# Side-chain requirements of a nanobody interface with a T9SS sorting domain

A surface that mixes hydrophobic side chains with arginines poses a chemical problem: a binder must cover the nonpolar groups while leaving the charged ones access to water or polar partners. The T9SS type A sorting domain-containing protein of Hymenobacter sp. J193 presented such a site, formed by several strands and a short loop. A 119-residue nanobody (VHH) was varied against it. All structures and binding outcomes below came from computation, and none was measured.

Target sequence, possibly one domain of the protein: MNNFGILDLSGIPLAVEPDSRTPSTSMQLWPNPAQRVVQVAGLPAGQPLQFYDALGRLALTLPAPRGSAQVQLPPSLKPGVYIVRCGPATRRLVVE

Starting nanobody: QVQLVESGGGLVQAGGTLKLSCAASGSISSLFLMAWYRQAPGKQRELVASILFDDFTNYADSVKGRFTISKDNAENTLYLRMNSLKPEDTAVYYCKAARFGESDVAAYWGQGTQVTVSS

Modelled complex:
Amino acid sequence: MNNFGILDLSGIPLAVEPDSRTPSTSMQLWPNPAQRVVQVAGLPAGQPLQFYDALGRLALTLPAPRGSAQVQLPPSLKPGVYIVRCGPATRRLVVE
Amino acid sequence: QVQLVESGGGLVQAGGTLKLSCAASGSISSLFLMAWYRQAPGKQRELVASILFDDFTNYADSVKGRFTISKDNAENTLYLRMNSLKPEDTAVYYCKAARFGESDVAAYWGQGTQVTVSS
């Protein structure tokens, strides 16, 4: 289980945050906020990426990228707050 | 398998404060979103505020600066503190929770609590 600590933009190391209530994953997305491209790492194998809007509605499904990848966000994905799911992993993404 | 029970509604004068509670029970460890919605007579149900699994919050423009959503993970309770209430805030307020199922999202709703703001 990866934890992010307090992220200080001046150079804090990777994931240190404790998260005792979510599935044990190391999925990461950056930049956040993102515009048209998001880097992804630590993805569960063989699972699609699913983007849910702030109302919990599925807005986008992308095929499972292998390992670490650069993901293009289609223009049809409107700016807003999304919950990105890949198998048991969940992260918030802000799209601008 | 998620049960939501709202409380804390009532009658309040304009300018007043109320705090709504929503107690959650059941299979709640996988909830990724909780929210307050409201529905005034003759209107569509609308989002008031939401809070994500990572405590990120979002508010409708009409309530920003007046309402605060929060949760207590130890008590499994969602709150809405409503300050500076206006007659247009009069509505039934509903608690919503969402969790992932195998291929979709399961949404759960409470029965609602009436808030009435008199002028």

Numbering ran sequentially along each chain rather than by an antibody scheme. Each round made one mutation in the nanobody and compared the result with the working design, the best found up to that point.

## Aromatic residues of CDR2 and CDR3

Round 1 introduced F56E in CDR2, and the variant was inferior by the score. Phe56 had rested against target Val81 and Arg92, whereas the glutamate variant could not be placed reliably. A carboxylate might in principle pair with the arginine, but it would be a poor replacement for a ring covering valine.

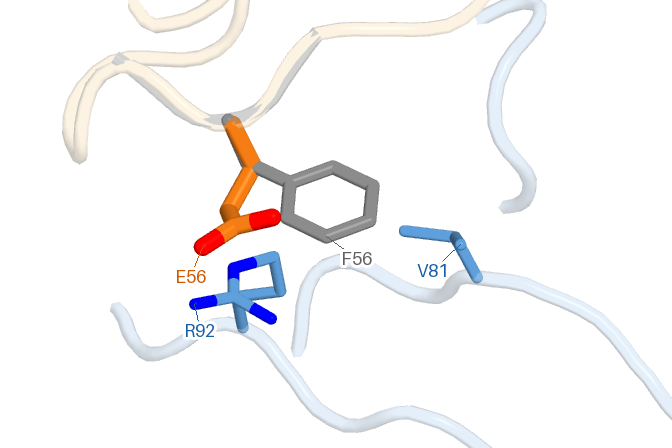
F56E near target Val81 and Arg92, with the variant laid onto the earlier pose, the old side chain in gray, the new one in orange and target residues in blue. The close-ups each come from a single predicted structure, whose polar contacts are dashed; the text counts only contacts that most of the models share.

With F53I in round 2, the modelled interface deteriorated. Phe53 of CDR2 had lain against target Thr90 and Arg91, and the binding mode became uncertain without it. Isoleucine is also hydrophobic, so the reach or flat shape of the ring probably mattered.

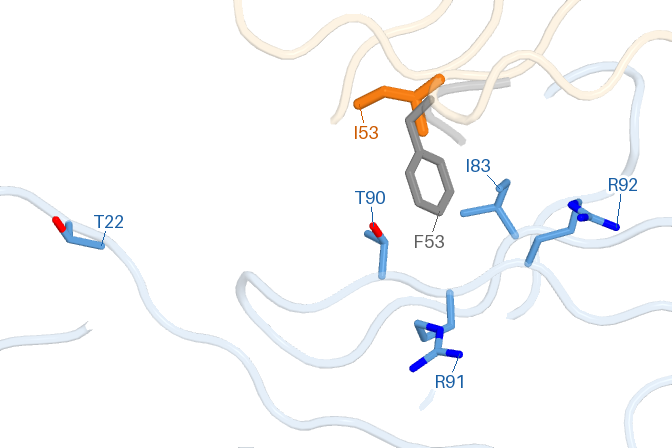
F53I with target Ile83, Thr90, Arg91 and Arg92.

F100Y, in round 3, was expected to hurt binding. Phe100 of CDR3 had contacted target Tyr52 and Arg85, and the tyrosine variant yielded no dependable placement. The residues differ only by a hydroxyl, suggesting that this spot accommodated the added bulk or polarity poorly.

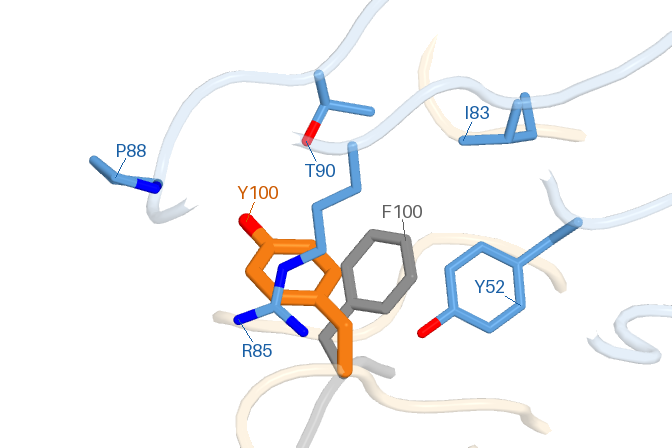
F100Y among target Tyr52, Ile83, Arg85, Pro88 and Thr90.

## The surroundings of target Arg85 and Ile83

The modelled interface improved in round 4 with G101T. Both the old glycine and the new threonine made a backbone hydrogen bond to target Arg85, so the contacts did not explain the gain. Threonine may have restrained CDR3 in a useful conformation. G101T entered the working design.

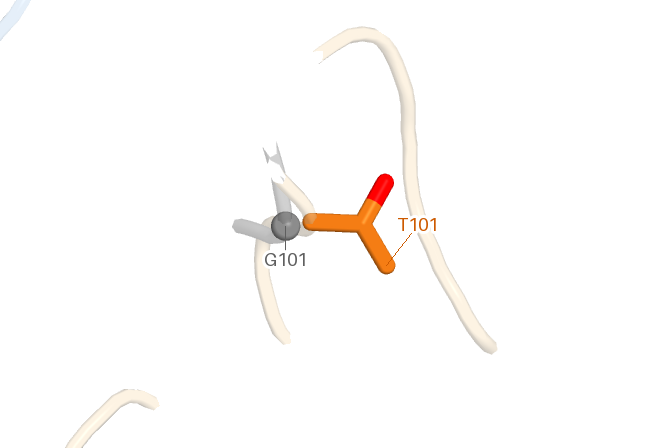
G101T, with no target residue close enough to be drawn.

Round 5 tested L52H, which was far inferior by the score. Leu52 of CDR2 had nestled against target Ile83 and Arg92, and with histidine the complex could not be modelled with confidence. A rigid, polar imidazole was probably ill suited to a space bounded by isoleucine and the hydrocarbon portion of arginine.

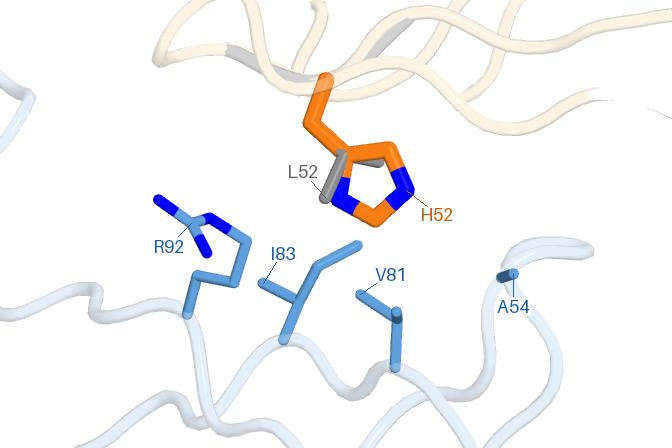
L52H laid onto the earlier pose, with target Ala54, Val81, Ile83 and Arg92.

E102P left the score essentially unchanged in round 6. Glutamate and proline at this CDR3 position each only grazed target Arg85, so the negative charge apparently contributed little despite the nearby arginine. Glu102 was retained.

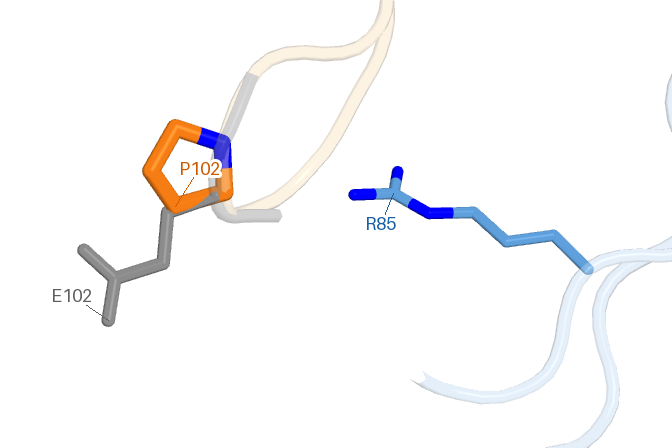
E102P beside target Arg85.

## The target's Leu55 loop and the interface margins

In round 7, A98N was expected to help binding. Ala98 of CDR3 had made no persistent contact, whereas asparagine brushed target Leu55 and Gly56, and the nanobody shifted on the target. A small amide is plausible beside a loop, but the contact was so light that the repositioning may have mattered as much. The working design became G101T+A98N.

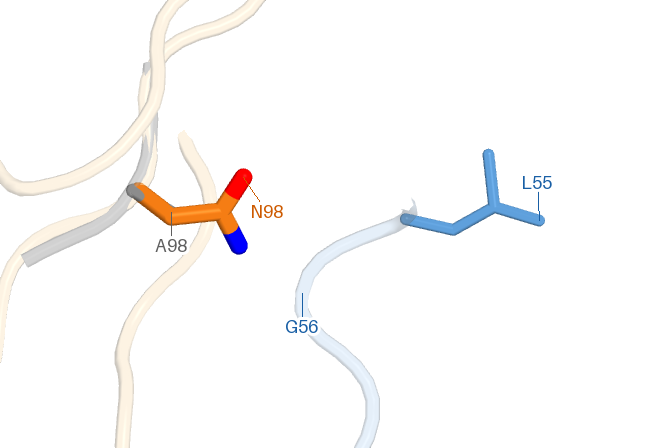
A98N near target Leu55 and Gly56, with the old binder laid onto the new pose.

F56Y, in round 8, scored about level with the working design. Although the pose moved, tyrosine kept the contacts that phenylalanine had made with target Val81 and Arg92. Taken with the glutamate result, this suggested that the position favored a ring and had room for a hydroxyl. The mutation was not carried forward.

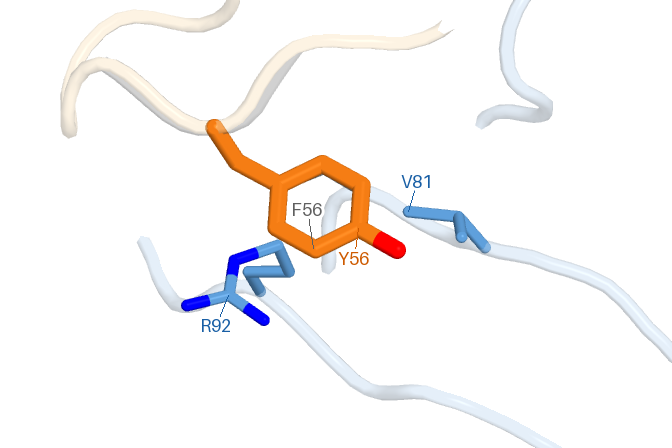
F56Y with target Val81 and Arg92, the old binder laid onto the new pose.

Round 9 made D104G, and the modelled interface held steady. Asp104 of CDR3 had formed a backbone hydrogen bond to target Arg85, which glycine preserved. The carboxylate therefore seemed dispensable, though its removal offered no advantage and aspartate stayed.

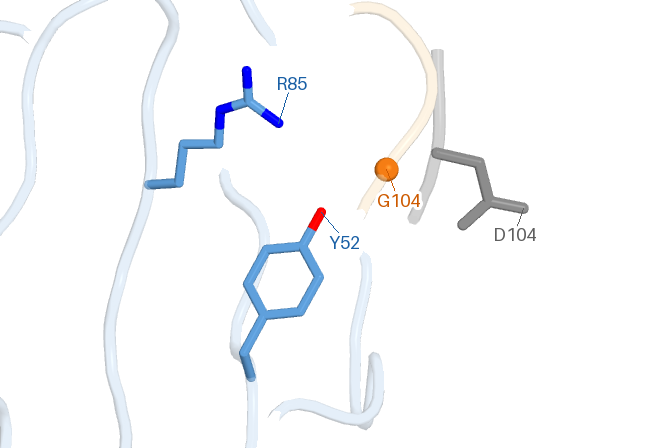
D104G near target Tyr52 and Arg85.

The modelled interface deteriorated sharply with D55L in round 10. The nanobody's Asp55 had no lasting contact with the target, yet the leucine variant had no well-defined binding mode, so lost contacts could not account for the result. Aspartate often stabilizes tight turns, and here it may have shaped CDR2 for the neighboring residues that did touch the target.

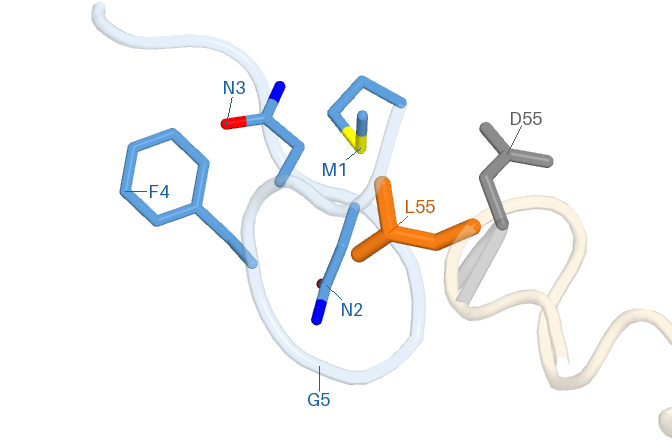
D55L laid onto the earlier pose, with target residues Met1 through Gly5.

D104N, in round 11, was expected neither to help nor to hurt. Asparagine maintained the backbone hydrogen bond to target Arg85, as aspartate and glycine had. That agreement pointed to the main chain as the useful part of this position, and the working design was left as it was.

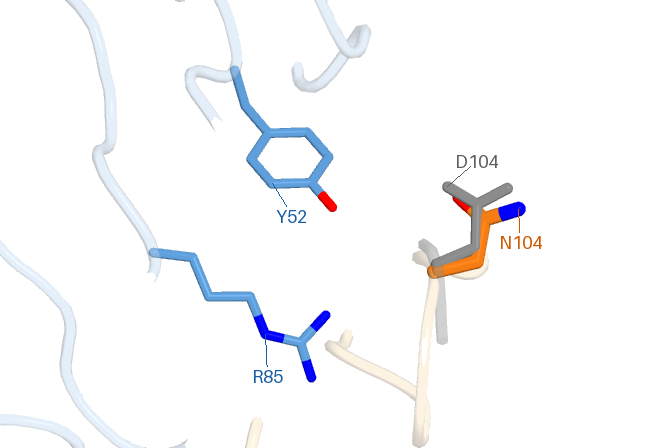
D104N near target Tyr52 and Arg85.

Round 12 placed L33Q in CDR1, giving a design inferior by the score. Leu33 had leaned against target Leu55, whereas glutamine hydrogen-bonded to the backbone of target Ala54. Elsewhere, Glu102 gained a backbone hydrogen bond to target Arg85, and Phe53 lost a contact it had by then acquired with target Ile83. The new polar interactions apparently did not compensate for the lost hydrophobic ones.

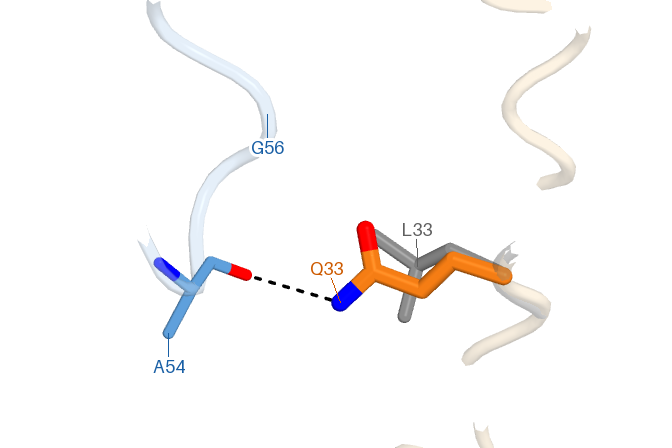
L33Q near target Ala54 and Gly56, with the old binder laid onto the new pose.

The charge reversal E102K made little difference to the score in round 13. The pose shifted, and the glancing contact of glutamate with target Arg85 gave way to a backbone hydrogen bond. With glutamate, proline and lysine all comparable, this position appeared indifferent to charge. Lysine was not adopted.

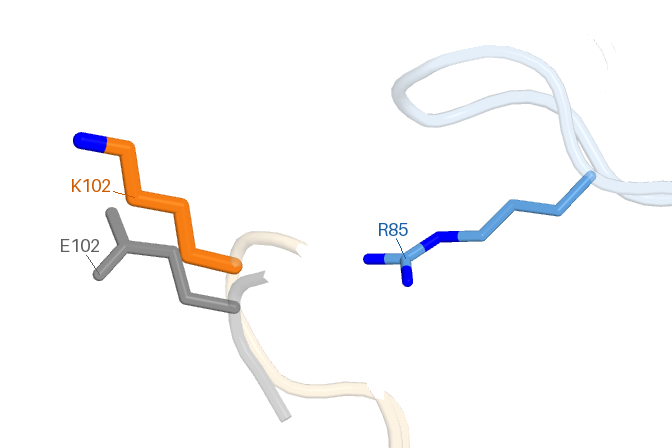
E102K beside target Arg85.

## The patch around target Val81

N58L, in round 14, was superior by the score. Asn58 of CDR2 had not engaged the target consistently, but leucine settled against target Val81. The pose shifted, and framework Tyr37 came into contact with target Leu55. The benefit plausibly came from extending hydrophobic coverage at both places. The working design became G101T+A98N+N58L.

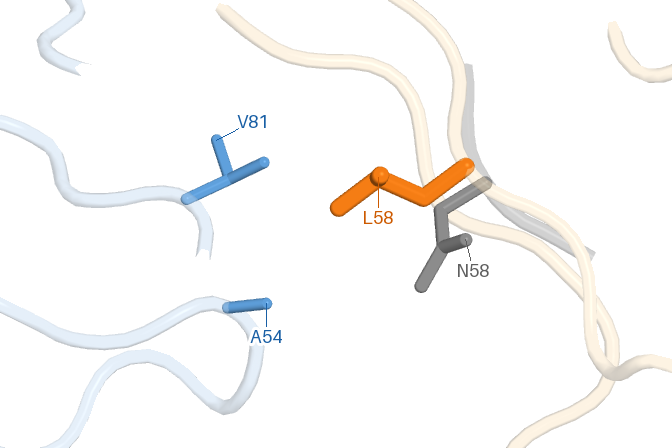
N58L with target Ala54 and Val81.

Round 15 applied F56Y to this background, and the score was about the same. Either ring lay against target Val81 and Arg92, so the hydroxyl again appeared to be tolerated without adding anything. Phe56 was kept.

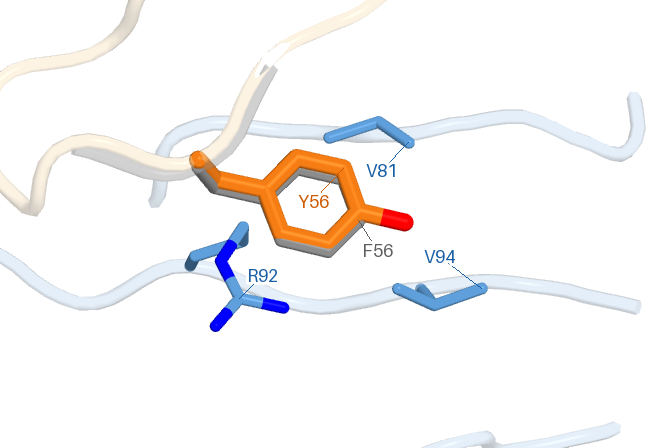
F56Y with target Val81, Arg92 and Val94.

## The strand surface around target Tyr52 and Thr90

F100Y in round 16 was expected to hurt binding greatly. Tyrosine still contacted target Tyr52 and Arg85, and the nanobody's Phe32 gained contacts with target Tyr52 and Gly56. However, Tyr37 parted from target Leu55, and Asp104 lost its backbone hydrogen bond to target Arg85. Accommodating the hydroxyl seemed to disturb other parts of the interface, consistent with its poor showing in round 3.

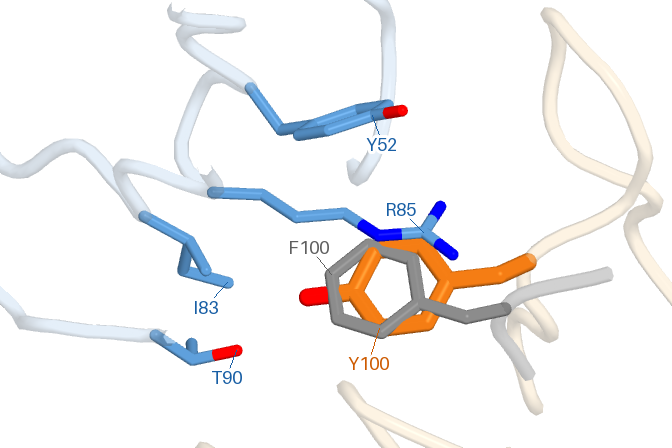
F100Y among target Tyr52, Ile83, Arg85 and Thr90.

With F53N in round 17, the modelled interface deteriorated. Phe53 had spanned target Ile83, Thr90 and Arg91, while asparagine only skimmed Thr90. A new contact between Phe100 and target Thr90 did not make up the difference. Since isoleucine had also fared worse, a broad ring appeared to suit this surface better than a smaller side chain, polar or nonpolar.

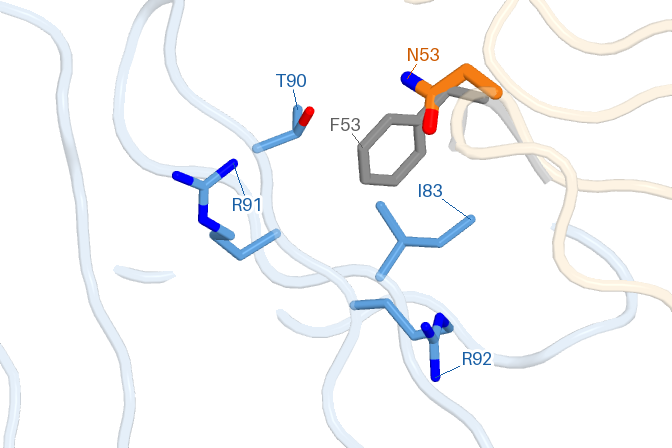
F53N with target Ile83, Thr90, Arg91 and Arg92.

## The resulting complex

The best design overall was G101T+A98N+N58L. It was far superior to the starting nanobody by the score, although its predicted interface was only moderately confident.

Final nanobody: QVQLVESGGGLVQAGGTLKLSCAASGSISSLFLMAWYRQAPGKQRELVASILFDDFTLYADSVKGRFTISKDNAENTLYLRMNSLKPEDTAVYYCKANRFTESDVAAYWGQGTQVTVSS

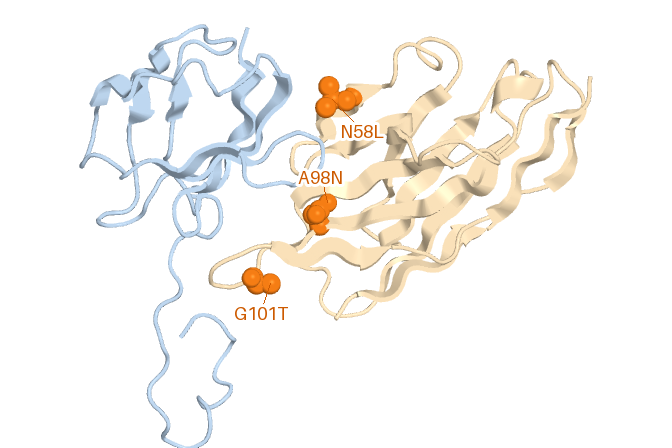
The final complex, with the target in pale blue, the nanobody in pale orange and the side chains that differ from the start as orange spheres.

## What the target favored in a binder

The predictions favored broad hydrophobic coverage of the strands. In CDR2, this meant leucine at 52 against target Ile83 and Arg92, phenylalanine at 53 across Ile83, Thr90 and Arg91, phenylalanine or tyrosine at 56 against Val81 and Arg92, and leucine at 58 against Val81. In CDR3, phenylalanine was preferred at 100, against target Tyr52 and Arg85. Target Leu55 was covered by the nanobody's Leu33, Tyr37 and Leu47, while Phe32 met target Ile83 and Val105 met target Tyr52. Of these five nanobody residues, only Leu33 was varied.

Polar contacts complemented this packing. Nanobody Asp54 formed a salt bridge with target Arg92, and Lys96 hydrogen-bonded to the backbone of target Leu55, though neither was tested by mutation. Target Arg85 was engaged through backbone hydrogen bonds at 101 and 104, and acidic side chains at 102 and 104 brought no evident benefit. Threonine at 101 and asparagine at 98 were favored, possibly through loop shape or positioning.

The predictions argued against the polar replacements tried at 33, 52 and 53, isoleucine at 53, glutamate at 56 and a ring hydroxyl at 100. They also strongly disfavored leucine in place of the nanobody's Asp55, even though that aspartate made no steady contact with the target.